The target was an IPT/TIG domain-containing protein from a Gemmatimonadota bacterium: MPGSYALKSFCSGTKPDRAGTSGNNITITGTNAIGNFSASVTSQGITTNYSGTYSTTPPDGITVHLTSPLPTDLVGTYRLRNDSLAVSGTVAGQRLSLVGTRVP

The starting antibody Fv, numbered sequentially along VH and VL, was: VH: QVQLVQSGAELKKPGASVKLSCKASGYTFTSPFVSWVKQATGQGLEWIGEIYPGNGNTYYNEKFKGRATLTADKSTSTAYMELRSLRSEDSAVYFCARLDAGPRFDIWGTGTTVTVSS VL: DIQMTQSPSSLSASVGDRVTITCKASDHIDGFLAWYQQKPGQAPRLLISGATNLQTGVPSRFSGSGTGKDYTLTISSLQPEDFATYYCQQYLGQPFTFGGGTKVEIK

In silico complex, binder last:
């Protein structure tokens, strides 16, 4: 799971936002089981910087402990395949999903 | 034992409304979403929408927005779907289903048959 | 909306046969795919999530594979209790959408 990812899609609510994801990134450090992340996400012209920790539970469970901009937890699932990381889950009754492609 | 028990069959005329119930037991009702899924006779499955009972947030398939209303009663652990302005093509079995955090439909209700005939 | 195209719509098979069902998404769903089994008069039952992960209590003769837009459910040695209709479903984003179903019948 560790690495840098270019964000290919981000969805808050009903549909993935495939447009406007250029330049957005996620950096992950640690192991497949536990680690830290930071992300810069621009949606509808607003850039938000996120940071926190994550942990995984086999086979595909993930909990993301966001610490910035506000403390909250995302609980969901992840897929890690070759160059792609995908996460889908829920934060306080809100659907979220994202797809990132690993960058060198 | 986790269960979703649905209300009994409904026979309606075109233009009427129906309100279906889905009573949850064996888990904390307020945390997982509850979805509603339509299955017309001999047809596949179509997602109608979902509700988060903890705060009442709803999401609808656009095909049903304006005709379907999802509600939940936390005190009775019961989700409801009201479908208005019924048409013959609304004749179907309607399922409620619990979504896990993933979200995957891991527990399904027993289904309610709605028949709309003139 | 992401359309799910499932094939075949039906098939006939004998006990012991290897059965393969395919599902194609109209856009990349990145492994956020579930498979359900439904017997007549019953609700669907979750078999596989994440394209490949068997649910607890699901026999190991069921397996899933695929990536991107193309996914496969395989039953390696069909048993009498496996005659049912099977549905794929994407859960990457709303609206959640299902394939048209594959009815597996006894030959």
């Amino acid at each position: 799971m560790p690495g840098s990812y270019a964000l290919k899609s981000f969805c808050s609510g009903t549909k993935p936002d495939r447009a406007g994801t250029s330049g957005n990134n996620i950096t992950i450090t640690g192991t497949n089981a536990i680690g830290n992340f930071s992300a810069s996400v621009t949606s509808q012209g607003i850039t938000t910087n996120y940071s926190g920790t994550y942990s995984t539970t086999p086979p595909d469970g993930i909990t993301v402990h966001l610490t910035s901009p506000l403390p909250t937890d995302l609980v969901g699932t992840y897929r890690l395949r070759n160059d792609s990381l995908a996460v889908s889950g829920t934060v306080a009754g809100q659907r979220l999903s994202l797809v990132g492609t690993r960058v060198p | 034992q986790v269960q979703l028990v649905q209300s009994g069959a409904e026979l309606k005329k075109p233009g009427a409304s129906v309100k279906l119930s889905c009573k949850a037991s064996g888990y904390t009702f307020t945390s997982p979403f509850v979805s509603w899924v339509k299955q017309a006779t001999g047809q596949g499955l179509e997602w109608i929408g979902e509700i988060y009972p903890g705060n009442g947030n709803t999401y609808y398939n656009e095909k049903f927005k304006g005709r379907a209303t999802l509600t939940a009663d936390k005190s009775t652990s019961t989700a409801y779907m009201e479908l208005r302005s019924l048409r013959s093509e609304d004749s179907a079995v309607y399922f409620c289903a619990r979504l896990d955090a993933g979200p995957r439909f891991d527990i399904w209700g027993t289904g309610t048959t709605v028949t709309v005939s003139s | 909306d992401i359309q799910m195209t499932q094939s075949p719509s039906s098939l006939s098979a004998s006990v012991g046969d290897r059965v393969t069902i395919t599902c194609k998404a109209s856009d990349h769903i990145d492994g956020f795919l579930a498979w359900y089994q439904q017997k007549p008069g019953q609700a669907p039952r979750l078999l596989i999530s994440g394209a490949t992960n068997l649910q607890t209590g699901v026999p190991s003769r069921f397996s899933g594979s695929g990536t991107g837009k193309d996914y496969t459910l395989t039953i390696s040695s069909l048993q009498p209790e496996d005659f049912a209709t099977y549905y794929c479903q994407q859960y990457l984003g709303q609206p959640f959408t299902f394939g048209g179903g594959t009815k597996v019948e006894i030959k």

Every structure and binding outcome here came from prediction, and none was measured.

Judged against the starting design, VL G31D conferred improved predicted binding. The CDR-L1 glycine had only grazed target R79, whereas the aspartate packed against it and formed salt bridges with both R79 and R81. An acid beside these arginines probably supplied the gain, though VL D30 also picked up a salt bridge to target R18. This variant became the parent sequence.

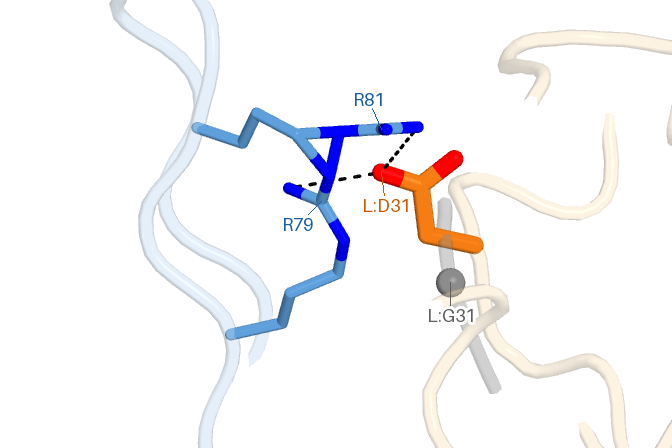
VL G31D with target R79 and R81, showing the old side chain in gray, the new one in orange and target residues in blue. Only one of the repeated predictions is pictured each time, with dashes for its possible hydrogen bonds; the text follows the consensus of the predictions, so the two can differ.

The variant combining VH Y52I/G102E with VL D31Y/F96Y was predicted to bind far less tightly than the parent sequence. It had no reliable pose, so its new contacts could not be read. It gave up the acid facing target R79 and R81 and altered the aromatics on G93 and R95, but no single mutation could be blamed.

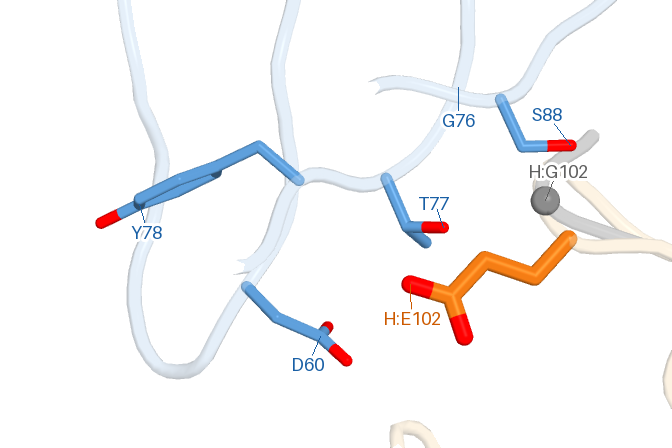
VH G102E laid onto the parent's pose, with target D60, G76, T77, Y78 and S88.

With VL D31S, the modelled binder gripped the target far worse and could not be placed with confidence. Serine is polar but uncharged, and cannot replace the salt bridges to target R79 and R81. That pointed to the charge as important, although the starting glycine had found a pose without it.

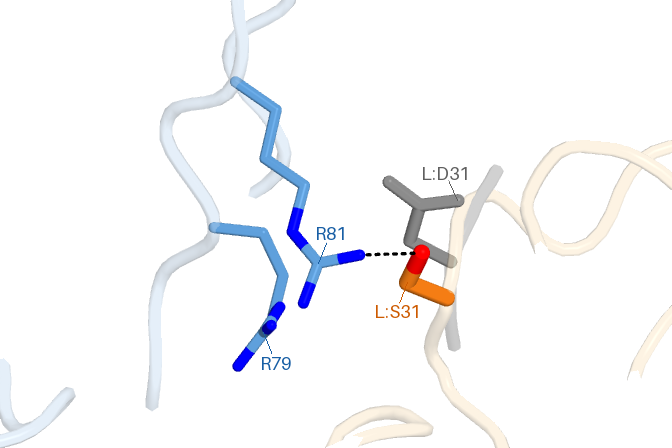
VL D31S with target R79 and R81.

According to the prediction, VH F33Y/G102R/P103S with VL D31F made the binder far worse at holding the target. No dependable pose emerged. The VL aspartate was again missing, and VH F33 and P103, which had both packed against target R95, were replaced at the same time, leaving several possible causes.

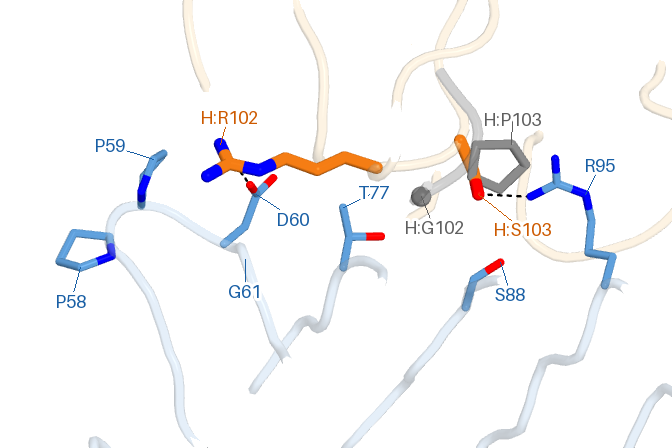
VH G102R/P103S with target P59, D60, T77, S88 and R95.

For VH A101W with VL D30L/F32N, the computed verdict was strongly detrimental. The variant had no trustworthy pose. VL D30 had paired with target K8 and R18, and VL F32 had lain across the strand at A86, V87 and S88. Losing either could have hurt, as could a bulky tryptophan where alanine had just brushed target V75.

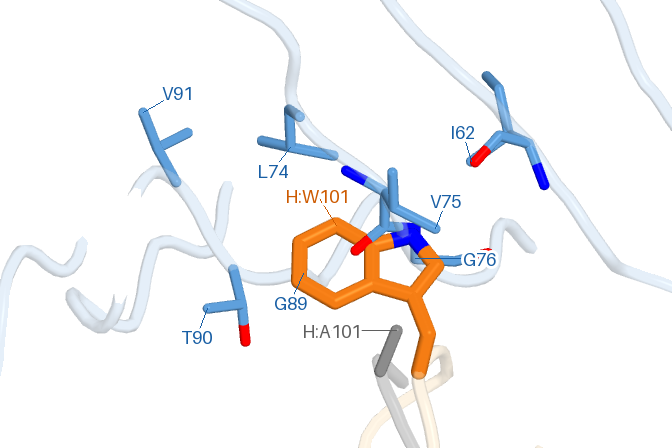
VH A101W laid onto the parent's pose, with target V75, G76, G89 and T90.

VH N57T was evaluated next, and the predicted effect was unfavorable. This CDR-H2 asparagine had made only glancing contact with target G93, yet the threonine variant lacked a convincing pose. The contacts did not explain the loss.

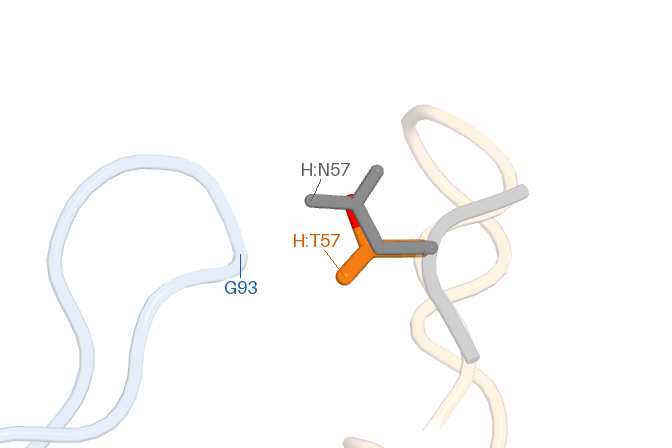
VH N57T with target G93.

Compared with the parent sequence, VH F33L/E50D with VL D27H/F32S conferred greatly diminished predicted binding. Its placement was uncertain. The mutations removed aromatic rings from target R95 and the A86 to S88 strand, shortened the acid that reached R95, and took away an acid paired with R18. Their effects could not be separated.

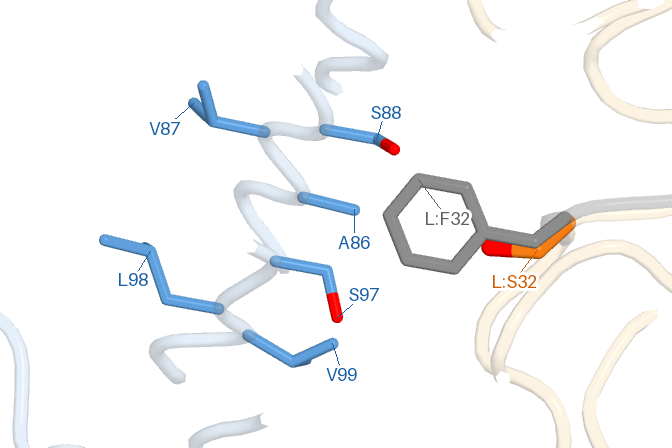
VL F32S laid onto the parent's pose, with target A86, V87, S88 and S97.

The VL N53F variant was expected to bind more tightly than the parent sequence. The CDR-L2 asparagine had hydrogen-bonded to target D60, while the phenylalanine packed against P59, D60 and R79. A ring can cover a proline and the flank of an arginine, and that broader surface apparently outweighed the lost hydrogen bond. VL F32 also gained packing on target T77. The mutation was carried forward.

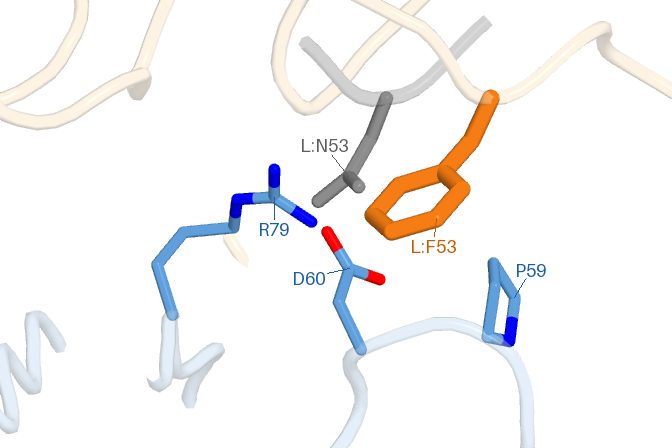
VL N53F with target P59, D60 and R79.

With VH F33Y and VL F53M/F96T, the binder's predicted grip was far worse. The complex had no well-defined pose. The new ring on target P59 was gone, and the VH F33 and VL F96 side chains that had packed against R95 were changed, so either site might have been responsible.

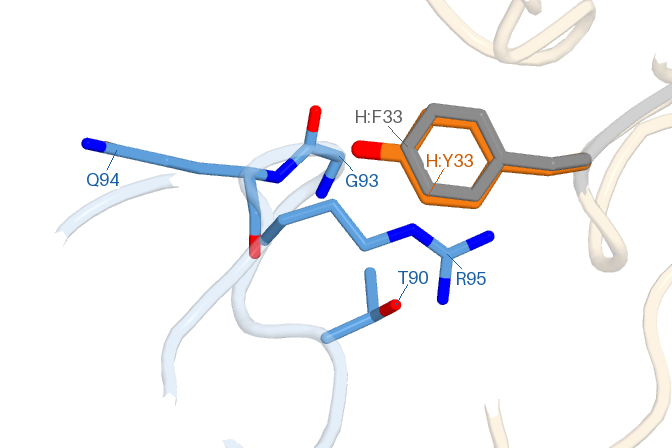
VH F33Y laid onto the parent's pose, with target T90, G93, Q94 and R95.

In the model, VH P103V/R104D with VL F53G left the binder far worse at holding the target. No pose could be trusted. VH R104 had formed a salt bridge with target D60, which an aspartate would be expected to repel. The variant also lost the VL ring on that loop and the CDR-H3 proline against target R95.

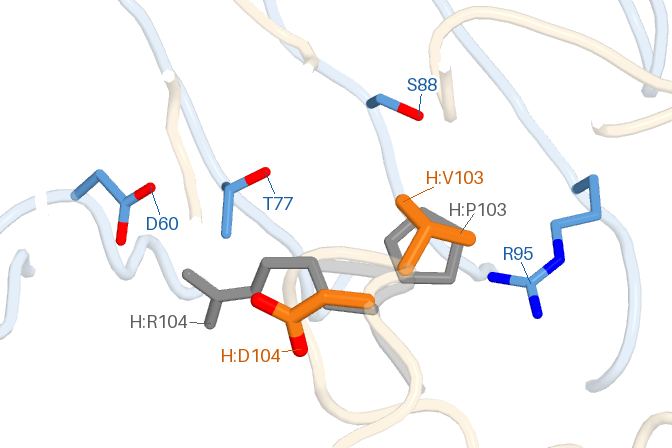
VH P103V/R104D laid onto the parent's pose, with target D60, T77, S88 and R95.

The computed verdict on VH L99V/A101N/R104K was beneficial. Within CDR-H3, valine merely brushed target R95, as leucine had, and asparagine packed on V75, as alanine had. Lysine gave up the salt bridge to target D60 and found no steady partner, while VH Y59 gained a hydrogen bond to the backbone of target R95. These contacts offered no clear explanation, and all three mutations entered the parent sequence together.

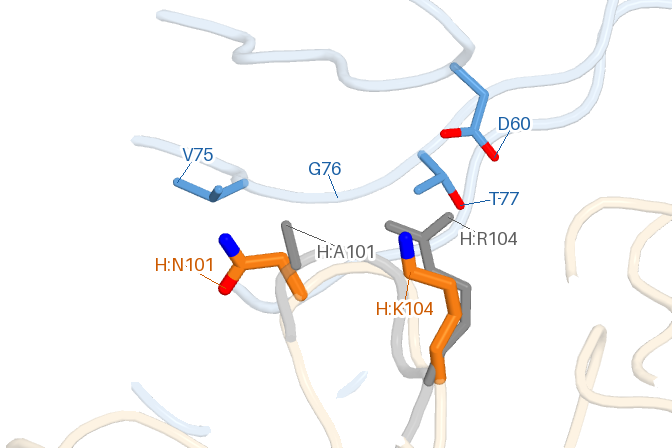
VH A101N/R104K with target D60, V75, G76 and T77.

When VH Y59N was evaluated, the prediction was unfavorable. The CDR-H2 tyrosine had packed on target R95 and hydrogen-bonded to its backbone, but the shorter asparagine scarcely reached it. VH G102 also lost its backbone hydrogen bond to target T77. In this background, new contacts from VL G50 and F96 apparently did not compensate.

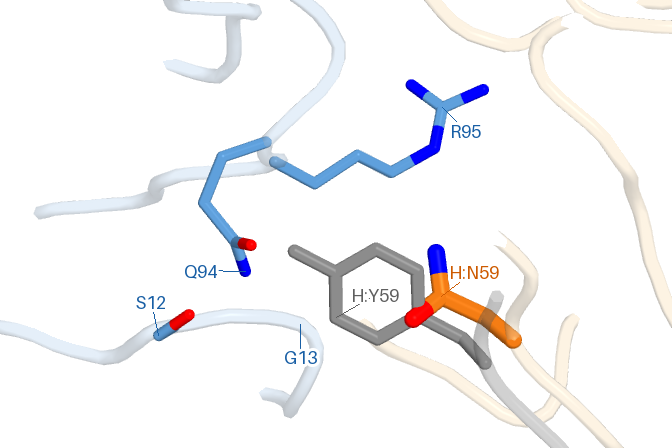
VH Y59N with target S12, G13, Q94 and R95.

Judged against the parent sequence, VH E50K/N101A with VL G93Y conferred much weaker predicted binding. There was no credible pose. The likeliest cause was the lysine, which put a positive charge where glutamate had paired with target R95. However, the tyrosine might also have crowded the target's G13 to P16 segment, and neither mutation was isolated.

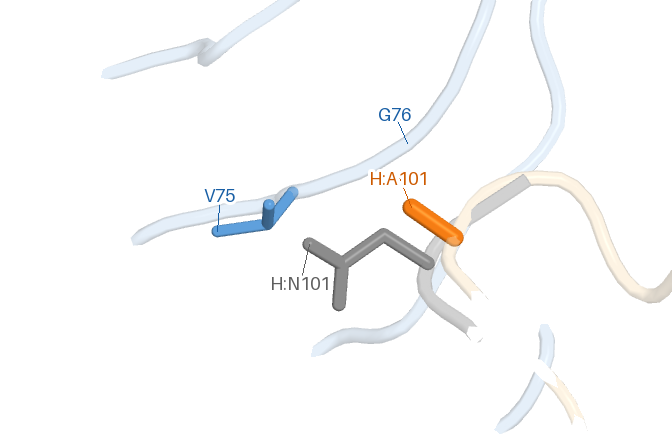
VH N101A laid onto the parent's pose, with target V75 and G76.

Taken alone, VL F53D was predicted to bind far less tightly than the parent sequence. The aspartate formed a salt bridge with target R79, but it lost the ring's packing and sat close to the like charge of D60. This mixed patch of proline, acid and base seemed to suit a broad, neutral side chain better than a small acid.

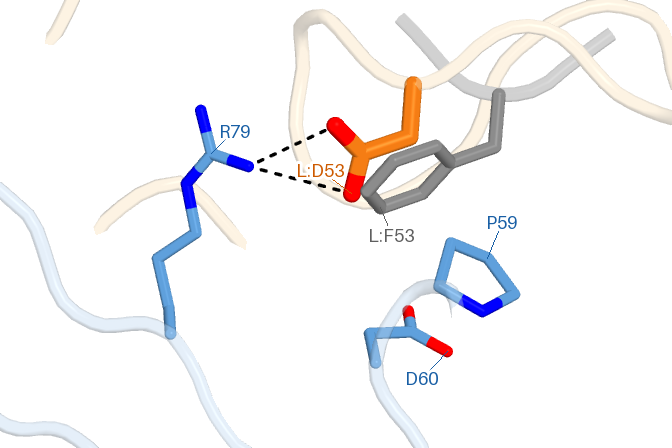
VL F53D with target P59, D60 and R79.

With the reversion VH K104R, the modelled binder gripped the target about the same. Arginine restored the salt bridge to target D60 that lysine had lacked, so this bridge seemed to add little. The earlier CDR-H3 gain therefore probably came from VH L99V, A101N or both. The parent sequence kept its lysine.

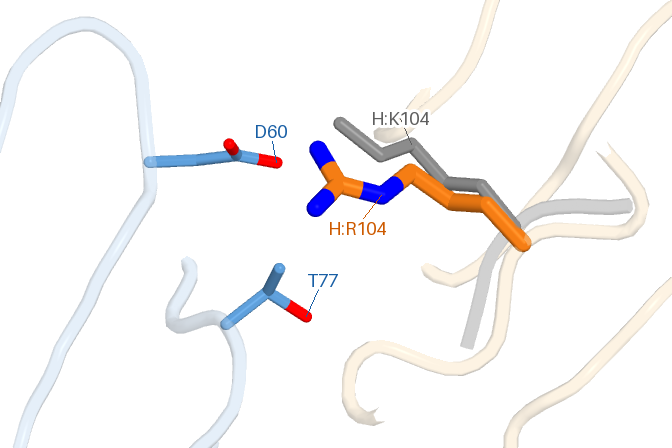
VH K104R with target D60 and T77.

According to the prediction, VH Y52I/Y59F with VL L92V made the binder far worse at holding the target. Isoleucine lost the tyrosine's packing on target G93 and only skimmed T90. Phenylalanine packed on target G93 and Q94 but lacked the hydrogen bond to the R95 backbone, while valine kept leucine's contact with P16. VH N55 and N57 also lost their hydrogen bonds to the backbone of target A92 and G93, suggesting that CDR-H2 had slipped on this loop.

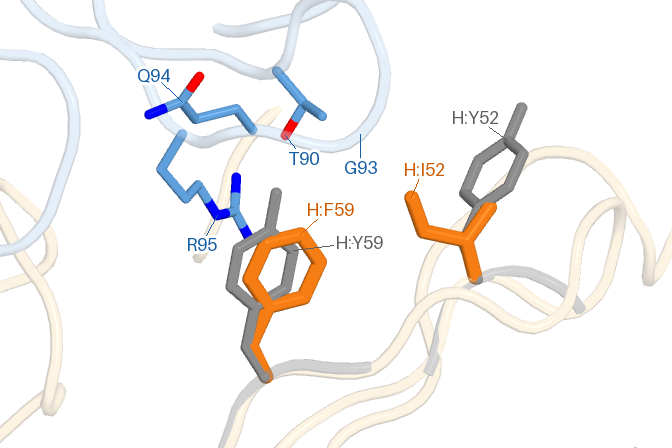
VH Y52I/Y59F with target T90, G93, Q94 and R95, the parent laid onto the variant's pose.

For VH P32Y/Y59N/K104R with VL D30M, the computed verdict was beneficial. Methionine traded the salt bridge to target R18 for packing along R81, S84, L85 and A86, a stretch that could suit a long, flexible, nonpolar side chain. VH N59 left target R95 for G13, VH W47 gained packing on T14, and VH N57 hydrogen-bonded to Q94. VH position 32 had no steady contact before or after, and VH R104 barely reached the target. Since VH Y59N alone had been unfavorable and K104R neutral, the methionine was a plausible but unproven contributor. All four mutations were carried forward.

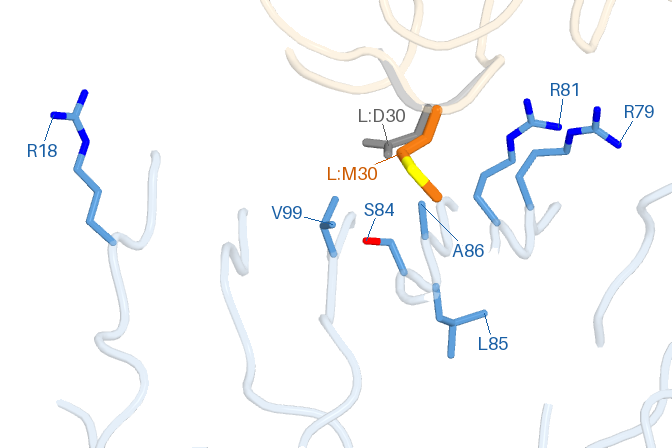
VL D30M with target R18, R81, S84, L85 and A86.

VL L92I was evaluated, and the predicted effect was neutral. Isoleucine kept the CDR-L3 backbone hydrogen bond to target S97 but lost leucine's packing on V99, and VL T67 lost its hydrogen bond to target R81. Neither loss seemed to matter much, and leucine stayed.

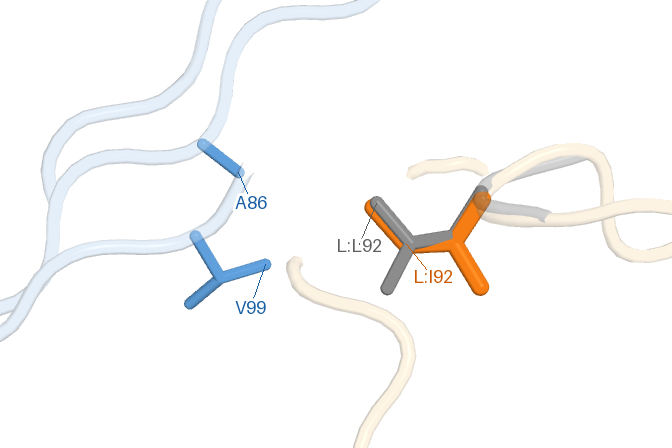
VL L92I with target A86 and V99.

The best design overall carried VH P32Y/Y59N/L99V/A101N and VL D30M/G31D/N53F. It had a confidently modelled interface and was predicted to bind far better than the starting design.

Its sequence was: VH: QVQLVQSGAELKKPGASVKLSCKASGYTFTSYFVSWVKQATGQGLEWIGEIYPGNGNTNYNEKFKGRATLTADKSTSTAYMELRSLRSEDSAVYFCARVDNGPRFDIWGTGTTVTVSS VL: DIQMTQSPSSLSASVGDRVTITCKASDHIMDFLAWYQQKPGQAPRLLISGATFLQTGVPSRFSGSGTGKDYTLTISSLQPEDFATYYCQQYLGQPFTFGGGTKVEIK

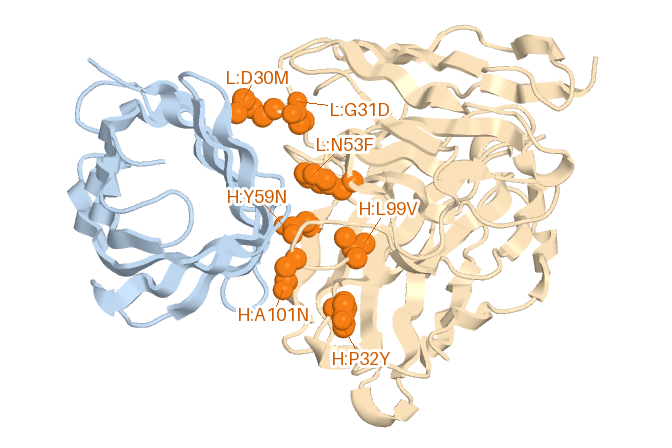
The final complex, with the target in pale blue, the binder in pale orange and side chains that differ from the start as orange spheres.

For this target, the predictions most clearly favored an acid at VL 31, facing target R79 and R81, and an aromatic ring at VL 53, over target P59 and D60. The best model also placed VL F32 across the target's T77 to R79 and A86 to S88 strands, with the nonpolar VL M30 alongside. It held target R95 with the acid VH E50 and the rings of VH F33 and P103. VH Y52, N55 and N57 met the target's A92 to Q94 turn through packing and hydrogen bonds, while VH N101 contacted V75 and T90. Most of these other positions were changed only in combination or not at all, so their individual importance was less certain.

The predictions disfavored removing the charge at VL 31, putting an acid at VL 53 beside target D60, and placing threonine at VH 57. Variants that altered VH F33, VH E50 or VL F32 also all fared poorly. Lysine or arginine served at VH 104, as did leucine or isoleucine at VL 92, while asparagine at VH 59 was favored only together with other mutations.